User: The target is an actinomycete DNA ligase D 3'-phosphoesterase domain-containing protein: MSAPVFVVQRHEATALHYDLRLEIEGVLVSWAVPKGPSLDPGVRRFARRVGDHDLAHADFEGVAGSSRRHSNSVVVWDTGTYENRSRVAGKAVSAADALGAGHLVVRLEGSRLHGGFALTRVPTGPRSARADAWLLVKVDDEHADRDADLSGDLPSVLSGRTNAEVAAAEGPDRPLPDPER
The starting design is a 70-residue minibinder: DDFDAAFQDLIDEFFRLRRRLARSGMSREDVERELRRKFSALVDRFFRSGPAGGDFSKADVERFFREAIR

Predicted structure:
């Protein structure tokens, strides 16, 4: 049985964000994180819970959405496997149960992200409030780095392409394909 | 979106303030009390001058920070 996957996709649209996705019970449970993950345990990253995605989306790079606008590119900023480390009342629980309880702790094994990260739901009001707000926090372990700056235009760990390169190759201004190929 | 990025900036300001208070030698309880007192002003400014049309009401944001202190 293979370890479950995680992916962080850097989505350069009108507003930049990072989609953090965790494989839980056969789908990619997902959060939109406007500034992306931090390695500093003192930093709190807002993580808006968004809709689940199919597992096939985990390695997607390209121009997202129905229009092929160059301003809507996606690269795989990091990917790997994770180990669920979640507990409720001191007892180990499944990632699915932790998600439902609103406190999920994972150990990531990626190219950029390593070690513990916690996702904690923060109540914002009654059910009529539609925002599903979470905080993403680096666990203060051996992989913490208070001096790291991950905010640059770092390339895909899969293709080596930046968001700009993906947009140029696959966006509305892309070269026409050669019919002989 | 624009609201989410601005909200992240408000979160950064909030926890920067918390760190400053903690460095002053205050107990965790005193930091929380002082932070609650100053927090209302931060939220008021955010909704007076911040982006319109987010998914969160002022009450939602106030609750977010009250729960995040715990």
């Amino acid at each position: 049985m293979s370890a479950p996957v995680f992916v962080v996709q850097r989505h350069e649209a009108t507003a930049l964000h990072y989609d953090l996705r965790l494989e839980i019970e056969g789908v990619l449970v997902s959060w939109a994180v406007p500034k992306g993950p931090s390695l500093d345990p003192g930093v709190r990253r807002f993580a808006r819970r968004v809709g689940d995605h199919d597992l096939a989306h985990a390695d997607f790079e390209g121009v997202a959405g129905s229009s092929r606008r160059h301003s809507n590119s996606v690269v795989v900023w990091d990917t790997g496997t994770y180990e669920n480390r979640s507990r409720v009342a001191g007892k180990a629980v499944s990632a699915a149960d932790a998600l439902g309880a609103g406190h999920l702790v994972v150990r990531l094994e990626g190219s950029r992200l390593h070690g513990g990260f916690a996702l904690t739901r923060v109540p914002t009001g009654p059910r009529s409030a539609r925002a599903d707000a979470w905080l993403l926090v680096k666990v203060d372990d051996e992989h913490a780095d208070r001096d790291a700056d991950l905010s640059g235009d770092l390339p895909s760990v899969l293709s080596g392409r930046t968001n700009a390169e993906v947009a140029a190759a696959e966006g509305p201004d892309r070269p026409l394909p050669d019919p002989e190929r | 979106d624009d609201f989410d990025a601005a909200f992240q900036d408000l979160i950064d300001e909030f926890f920067r303030l918390r760190r400053r208070l903690a460095r002053s030698g205050m107990s965790r309880e005193d930091v929380e009390r002082e932070l609650r007192r100053k927090f209302s002003a931060l939220v008021d400014r955010f909704f007076r001058s911040g982006p319109a049309g987010g998914d969160f009401s002022k009450a939602d944001v106030e609750r977010f920070f009250r729960e995040a202190i715990r």
Where do they meet?

Expert: The binder's first and third helices and a loop cover a hydrophobic patch formed by the target's F46, V122, A133 and L135, bordered by its positively charged K35, R44, R45 and R48. All structures and binding changes here are computed, not measured.

User: How does the candidate F7Y/F15Y/F64M fare?

Expert: It underperforms the start in silico. The tyrosines in helix 1 keep their contacts with target F46 and R44. In helix 3, M64 reaches target F46 but gives up T124 and L135, and binder I11 and R19 lose contacts too. Methionine may cover the patch less well than a ring, though no mutation is isolated.

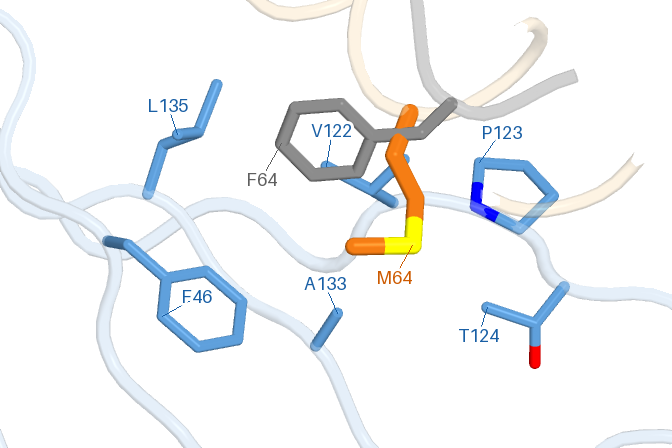
F64M near target F46, V122, T124, A133 and L135, with the old side chain gray, the new one orange and target residues blue. Here and below, any dashes link polar atoms that lie close in one sampled model; the text counts only contacts that most of the models share.

User: What about Q8W/D12Q?

Expert: Predicted binding is greatly reduced, and the binder cannot be placed reliably. In the start, Q8 of helix 1 hydrogen-bonds to the backbone of target R44 and F46, while binder D12 forms a salt bridge with target K35. Tryptophan probably cannot reproduce those bonds, and glutamine lacks aspartate's charge.

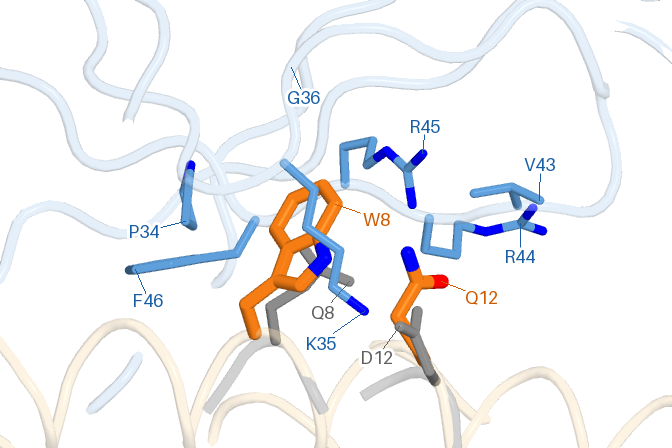
Q8W/D12Q overlaid on the earlier pose, near target K35, R44, R45 and F46.

User: And F7W/D55W/D60K?

Expert: This is predicted to be very harmful. Originally, binder F7 rests on target F46, the loop's D55 pairs with target R48, and D60 of helix 3 lies against target T124. No dependable pose emerges, but added bulk and lost negative charge may both suit this basic site poorly.

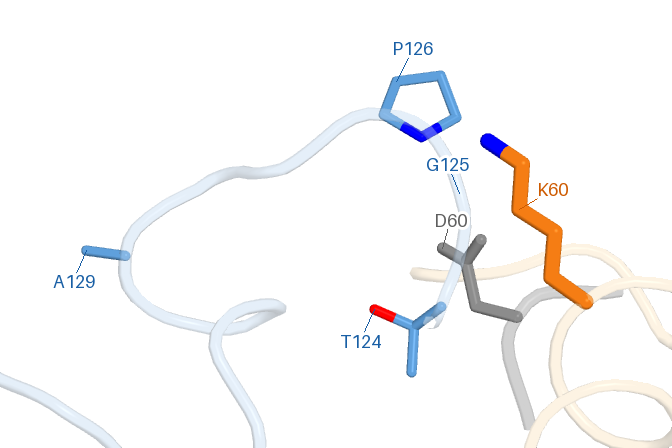
D60K beside target T124, G125, P126 and A129.

User: What does D9L/D12E/A68G do?

Expert: It is predicted to impair binding. L9 loses the salt bridge to target K35, although E12 keeps its own and adds one to target R45. G68, like the alanine, only grazes the target, while binder F64 and E67 lose some packing. The missing charge could be responsible, or glycine could loosen helix 3.

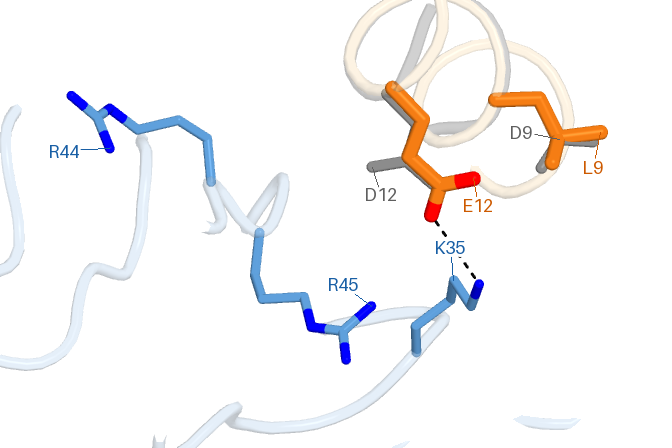
D9L/D12E near target K35, R44 and R45.

User: How about F7L/R19K/A68D?

Expert: Predicted binding is essentially unchanged, so the start remains the running best. Leucine still sits against target F46. K19 drops the hydrogen bond to the backbone of target G42, while D68 gains a salt bridge to target R44. Gains and losses may cancel.

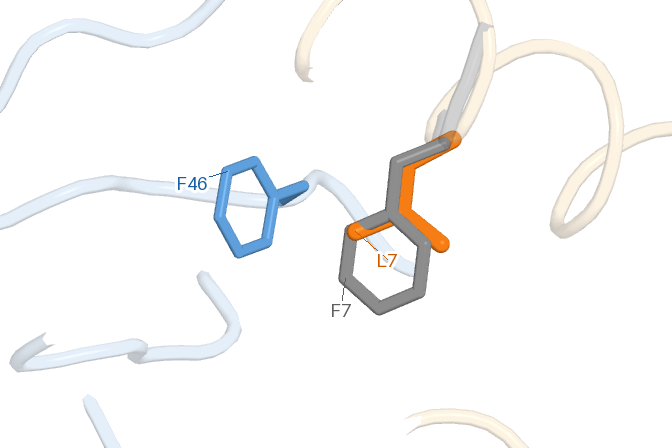
F7L next to target F46.

User: What happens with Q8I/F56L/E67F?

Expert: It underperforms badly in silico, leaving no trustworthy pose. Isoleucine cannot make Q8's side-chain hydrogen bonds, a plausible cause. However, the candidate also alters the loop's F56, which lies on target F46, A131 and A133, and helix 3's E67, which meets target P123.

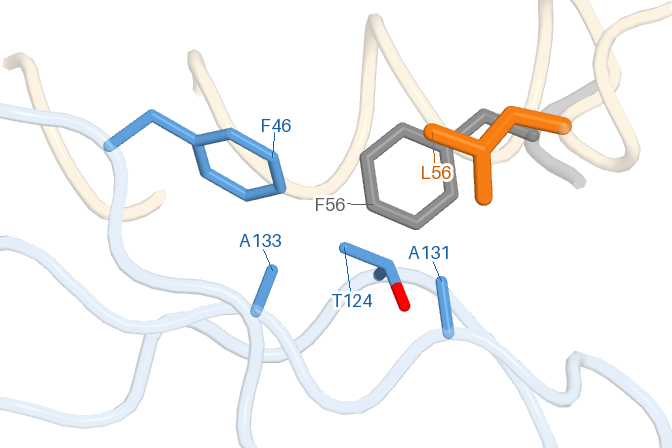
F56L superimposed on the earlier pose, with target F46, T124, A131 and A133.

User: And D2S/Q8M?

Expert: The pair is predicted to impair binding severely, and the binder's position becomes uncertain. D2 only brushes target A15, so suspicion falls on Q8M. Methionine is about the size of glutamine but has no amide to offer the target's backbone.

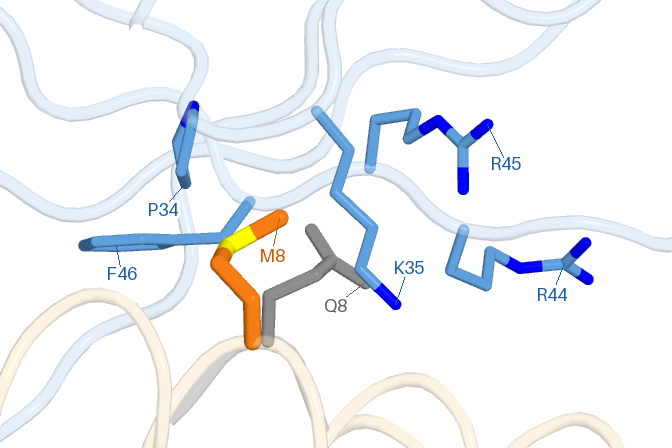
Q8M overlaid on the earlier pose, among target P34, K35, R44, R45 and F46.

User: What comes of F15R/D60L?

Expert: Predicted binding is sharply reduced. With no reliable complex to inspect, I can only infer a charge problem: F15 lies against target R44, where arginine could be repelled, and D60L removes an acid beside target T124.

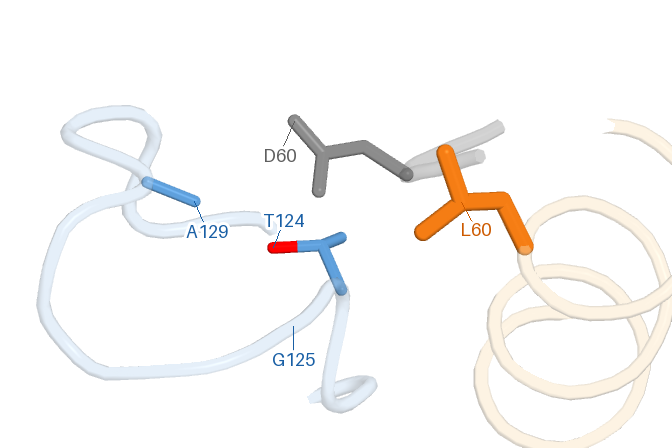
D60L placed on the earlier pose, near target T124, G125 and A129.

User: How does I11F/F56W/E67D compare?

Expert: It greatly underperforms the running best in silico, and its placement is unresolved. Binder I11 and F56 both touch target F46, so enlarging them together may crowd it. The shorter D67 might also lose contact with target P123.

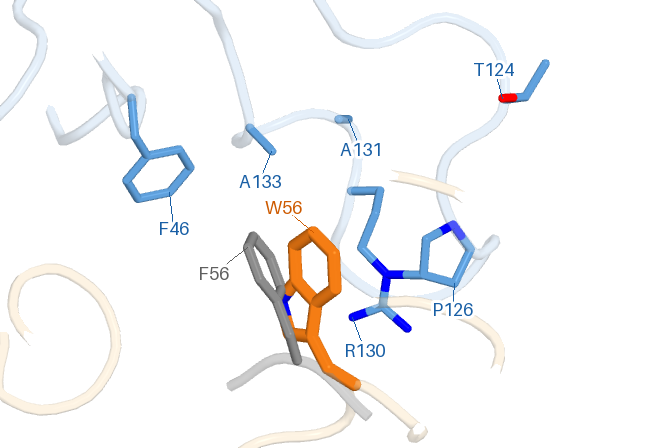
F56W among target F46, T124, R130, A131 and A133.

User: What about Q8E/R63M?

Expert: This candidate is predicted to be harmful. M63 in helix 3 preserves the packing against target P123 and T124. E8 gains a salt bridge to target R45 but loses the backbone hydrogen bonds, which suggests that an extra charge pair cannot replace glutamine's ability to both donate and accept them.

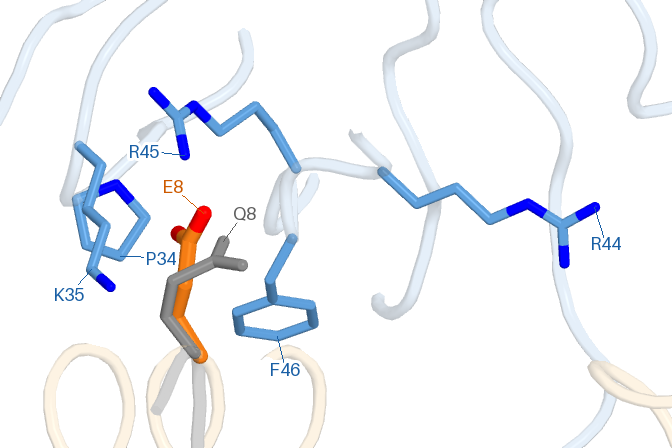
Q8E with target P34, K35, R44, R45 and F46.

User: And D4P/F7W?

Expert: Predicted binding is much reduced, with no credible pose. Binder D4 normally touches target P34 and F46 and pairs with target R48. Proline removes that charge and may disturb helix 1, while tryptophan may be too large beside target F46.

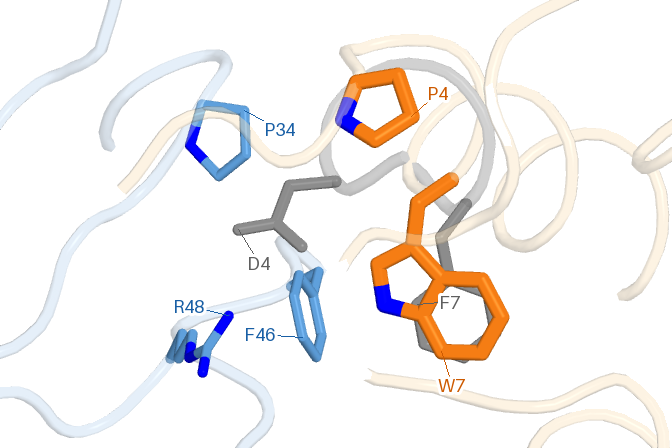
D4P/F7W near target P34, F46 and R48.

User: What does R18E/D60E do?

Expert: It outperforms the start in silico and becomes the running best. R18 in helix 1 sits near the like-charged target R44, whereas E18 makes no lasting contact. E60 keeps the packing on target T124. Relief of repulsion is a reasonable explanation, but glutamate's longer reach at position 60 may contribute.

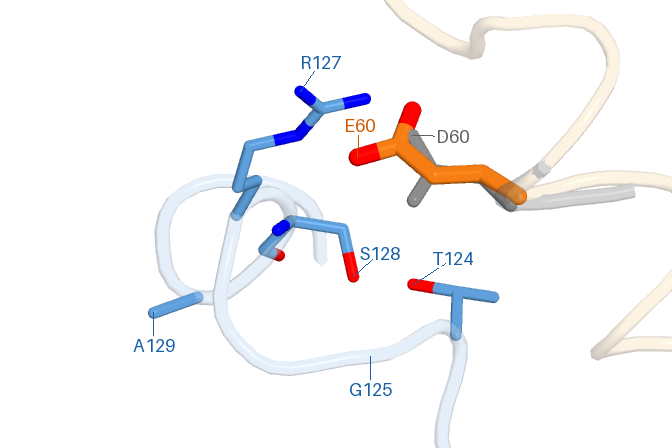
D60E beside target T124, G125, R127, S128 and A129.

User: On that background, how does I11W/D55Y fare?

Expert: It is predicted to be highly harmful, and no clear binding arrangement emerges. In the running best, I11 nestles against target R44 and F46, and binder D55 pairs with target R48 and R130. Tryptophan may overfill the space, and tyrosine cannot form those salt bridges.

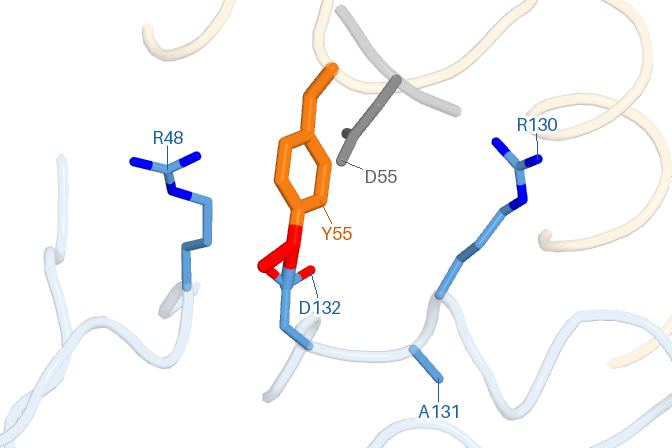
D55Y near target R48, R130, A131 and D132.

User: And D2T/F7H/D55H?

Expert: It underperforms by a wide margin in silico, without a dependable pose. Histidine brings polarity to F7's hydrophobic contact with target F46 and removes D55's negative charge. Either seems likelier to matter than the peripheral D2T.

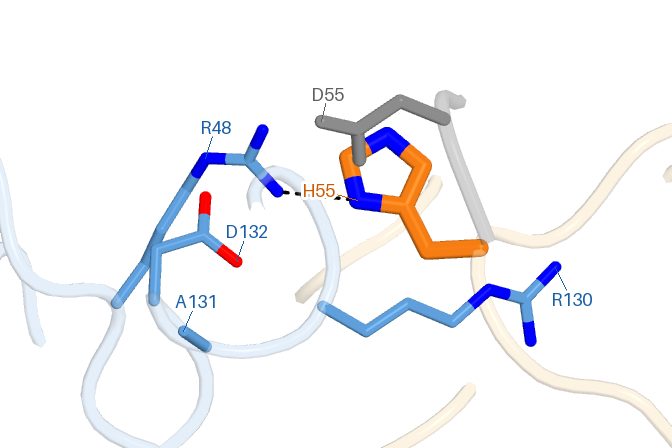
D55H alongside target R48, R130, A131 and D132.

User: What happens with D2E/F56M/R63Y?

Expert: Predicted binding is improved, making this the running best. Where R63 touches target T124 and G125, Y63 spreads along the target loop from P123 to P126, and aromatic rings often pack well on proline. M56 gives up F56's packing, binder F64 now reaches target F46, and binder E2 stays marginal. The tyrosine is an appealing explanation, but it is never tested alone.

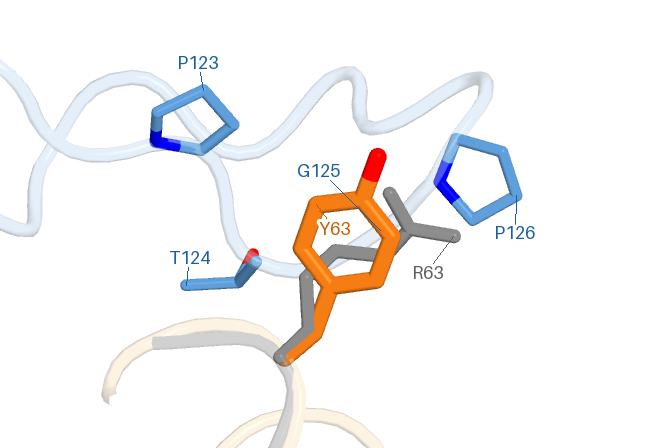
R63Y beside target P123, T124, G125 and P126.

User: How about Q8M/F15M/E60D?

Expert: These mutations are predicted to impair binding greatly, leaving the pose in doubt. Q8's amide is lost again, along with F15's ring against target R44. E60 now forms a salt bridge with target R130, which the shorter aspartate may not reach.

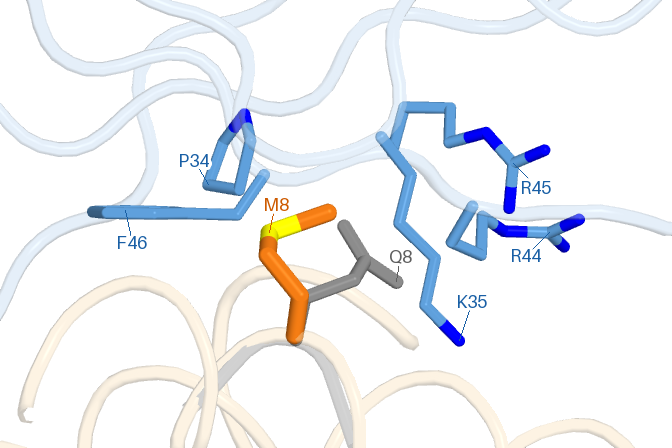
Q8M superimposed on the earlier pose, with target P34, K35, R44, R45 and F46.

User: And R23E/G54P?

Expert: The pair is predicted to be harmless but brings no clear gain, so it is not kept. Neither position, in helix 1 and the loop respectively, has a lasting target contact before or after. Binder E18 picks up a salt bridge to target R44 without evident benefit.

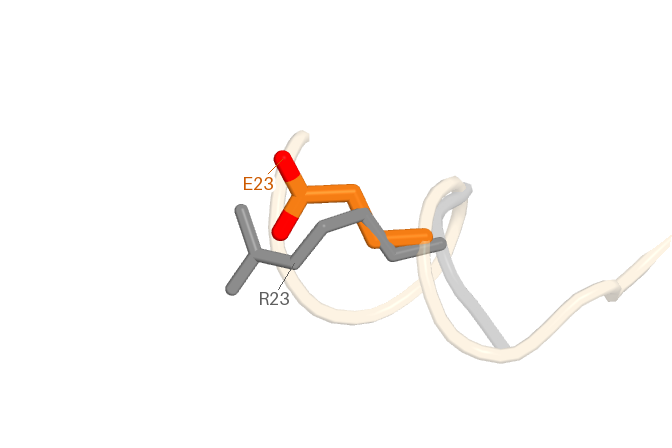
R23E, with no target residue near enough to draw.

User: Which design is best overall?

Expert: The one carrying D2E/R18E/F56M/D60E/R63Y, which far outperforms the start in silico and has a confidently predicted interface: DEFDAAFQDLIDEFFRLERRLARSGMSREDVERELRRKFSALVDRFFRSGPAGGDMSKAEVEYFFREAIR

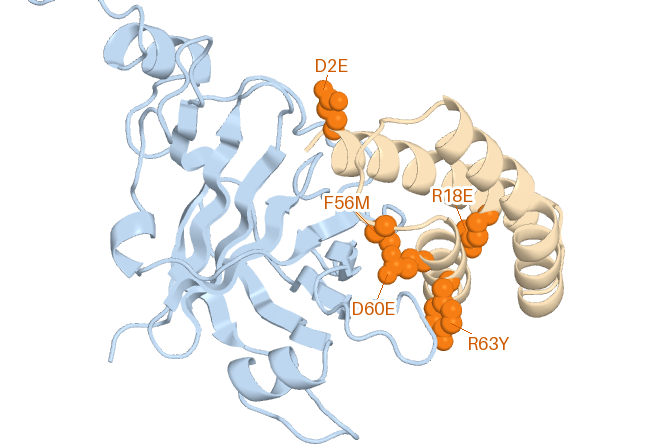
The final complex, with the target pale blue, the binder pale orange and side chains that differ from the start as orange spheres.

User: What does this target want from a binder?

Expert: The predictions favor a hydrophobic center with an acidic rim, though every candidate combines mutations, so individual roles are inferred. The most consistent signal is glutamine at binder position 8, bonding to the backbone of target R44 and F46: every candidate replacing it underperforms in silico.

Binder F7, I11 and F64 cover target F46 and its neighbors, with leucine apparently tolerated at 7. Rings are favored at 15, against target R44, and at 63, along the target's P123 to P126 loop. Acids at binder positions 9 and 12 meet target K35, those at 4 and 55 meet target R48, and those at 55 and 60 meet target R130.

The predictions argue against losing those acids, putting positive charge near target R44, or crowding target F46 with larger side chains at binder positions 7, 11 and 56.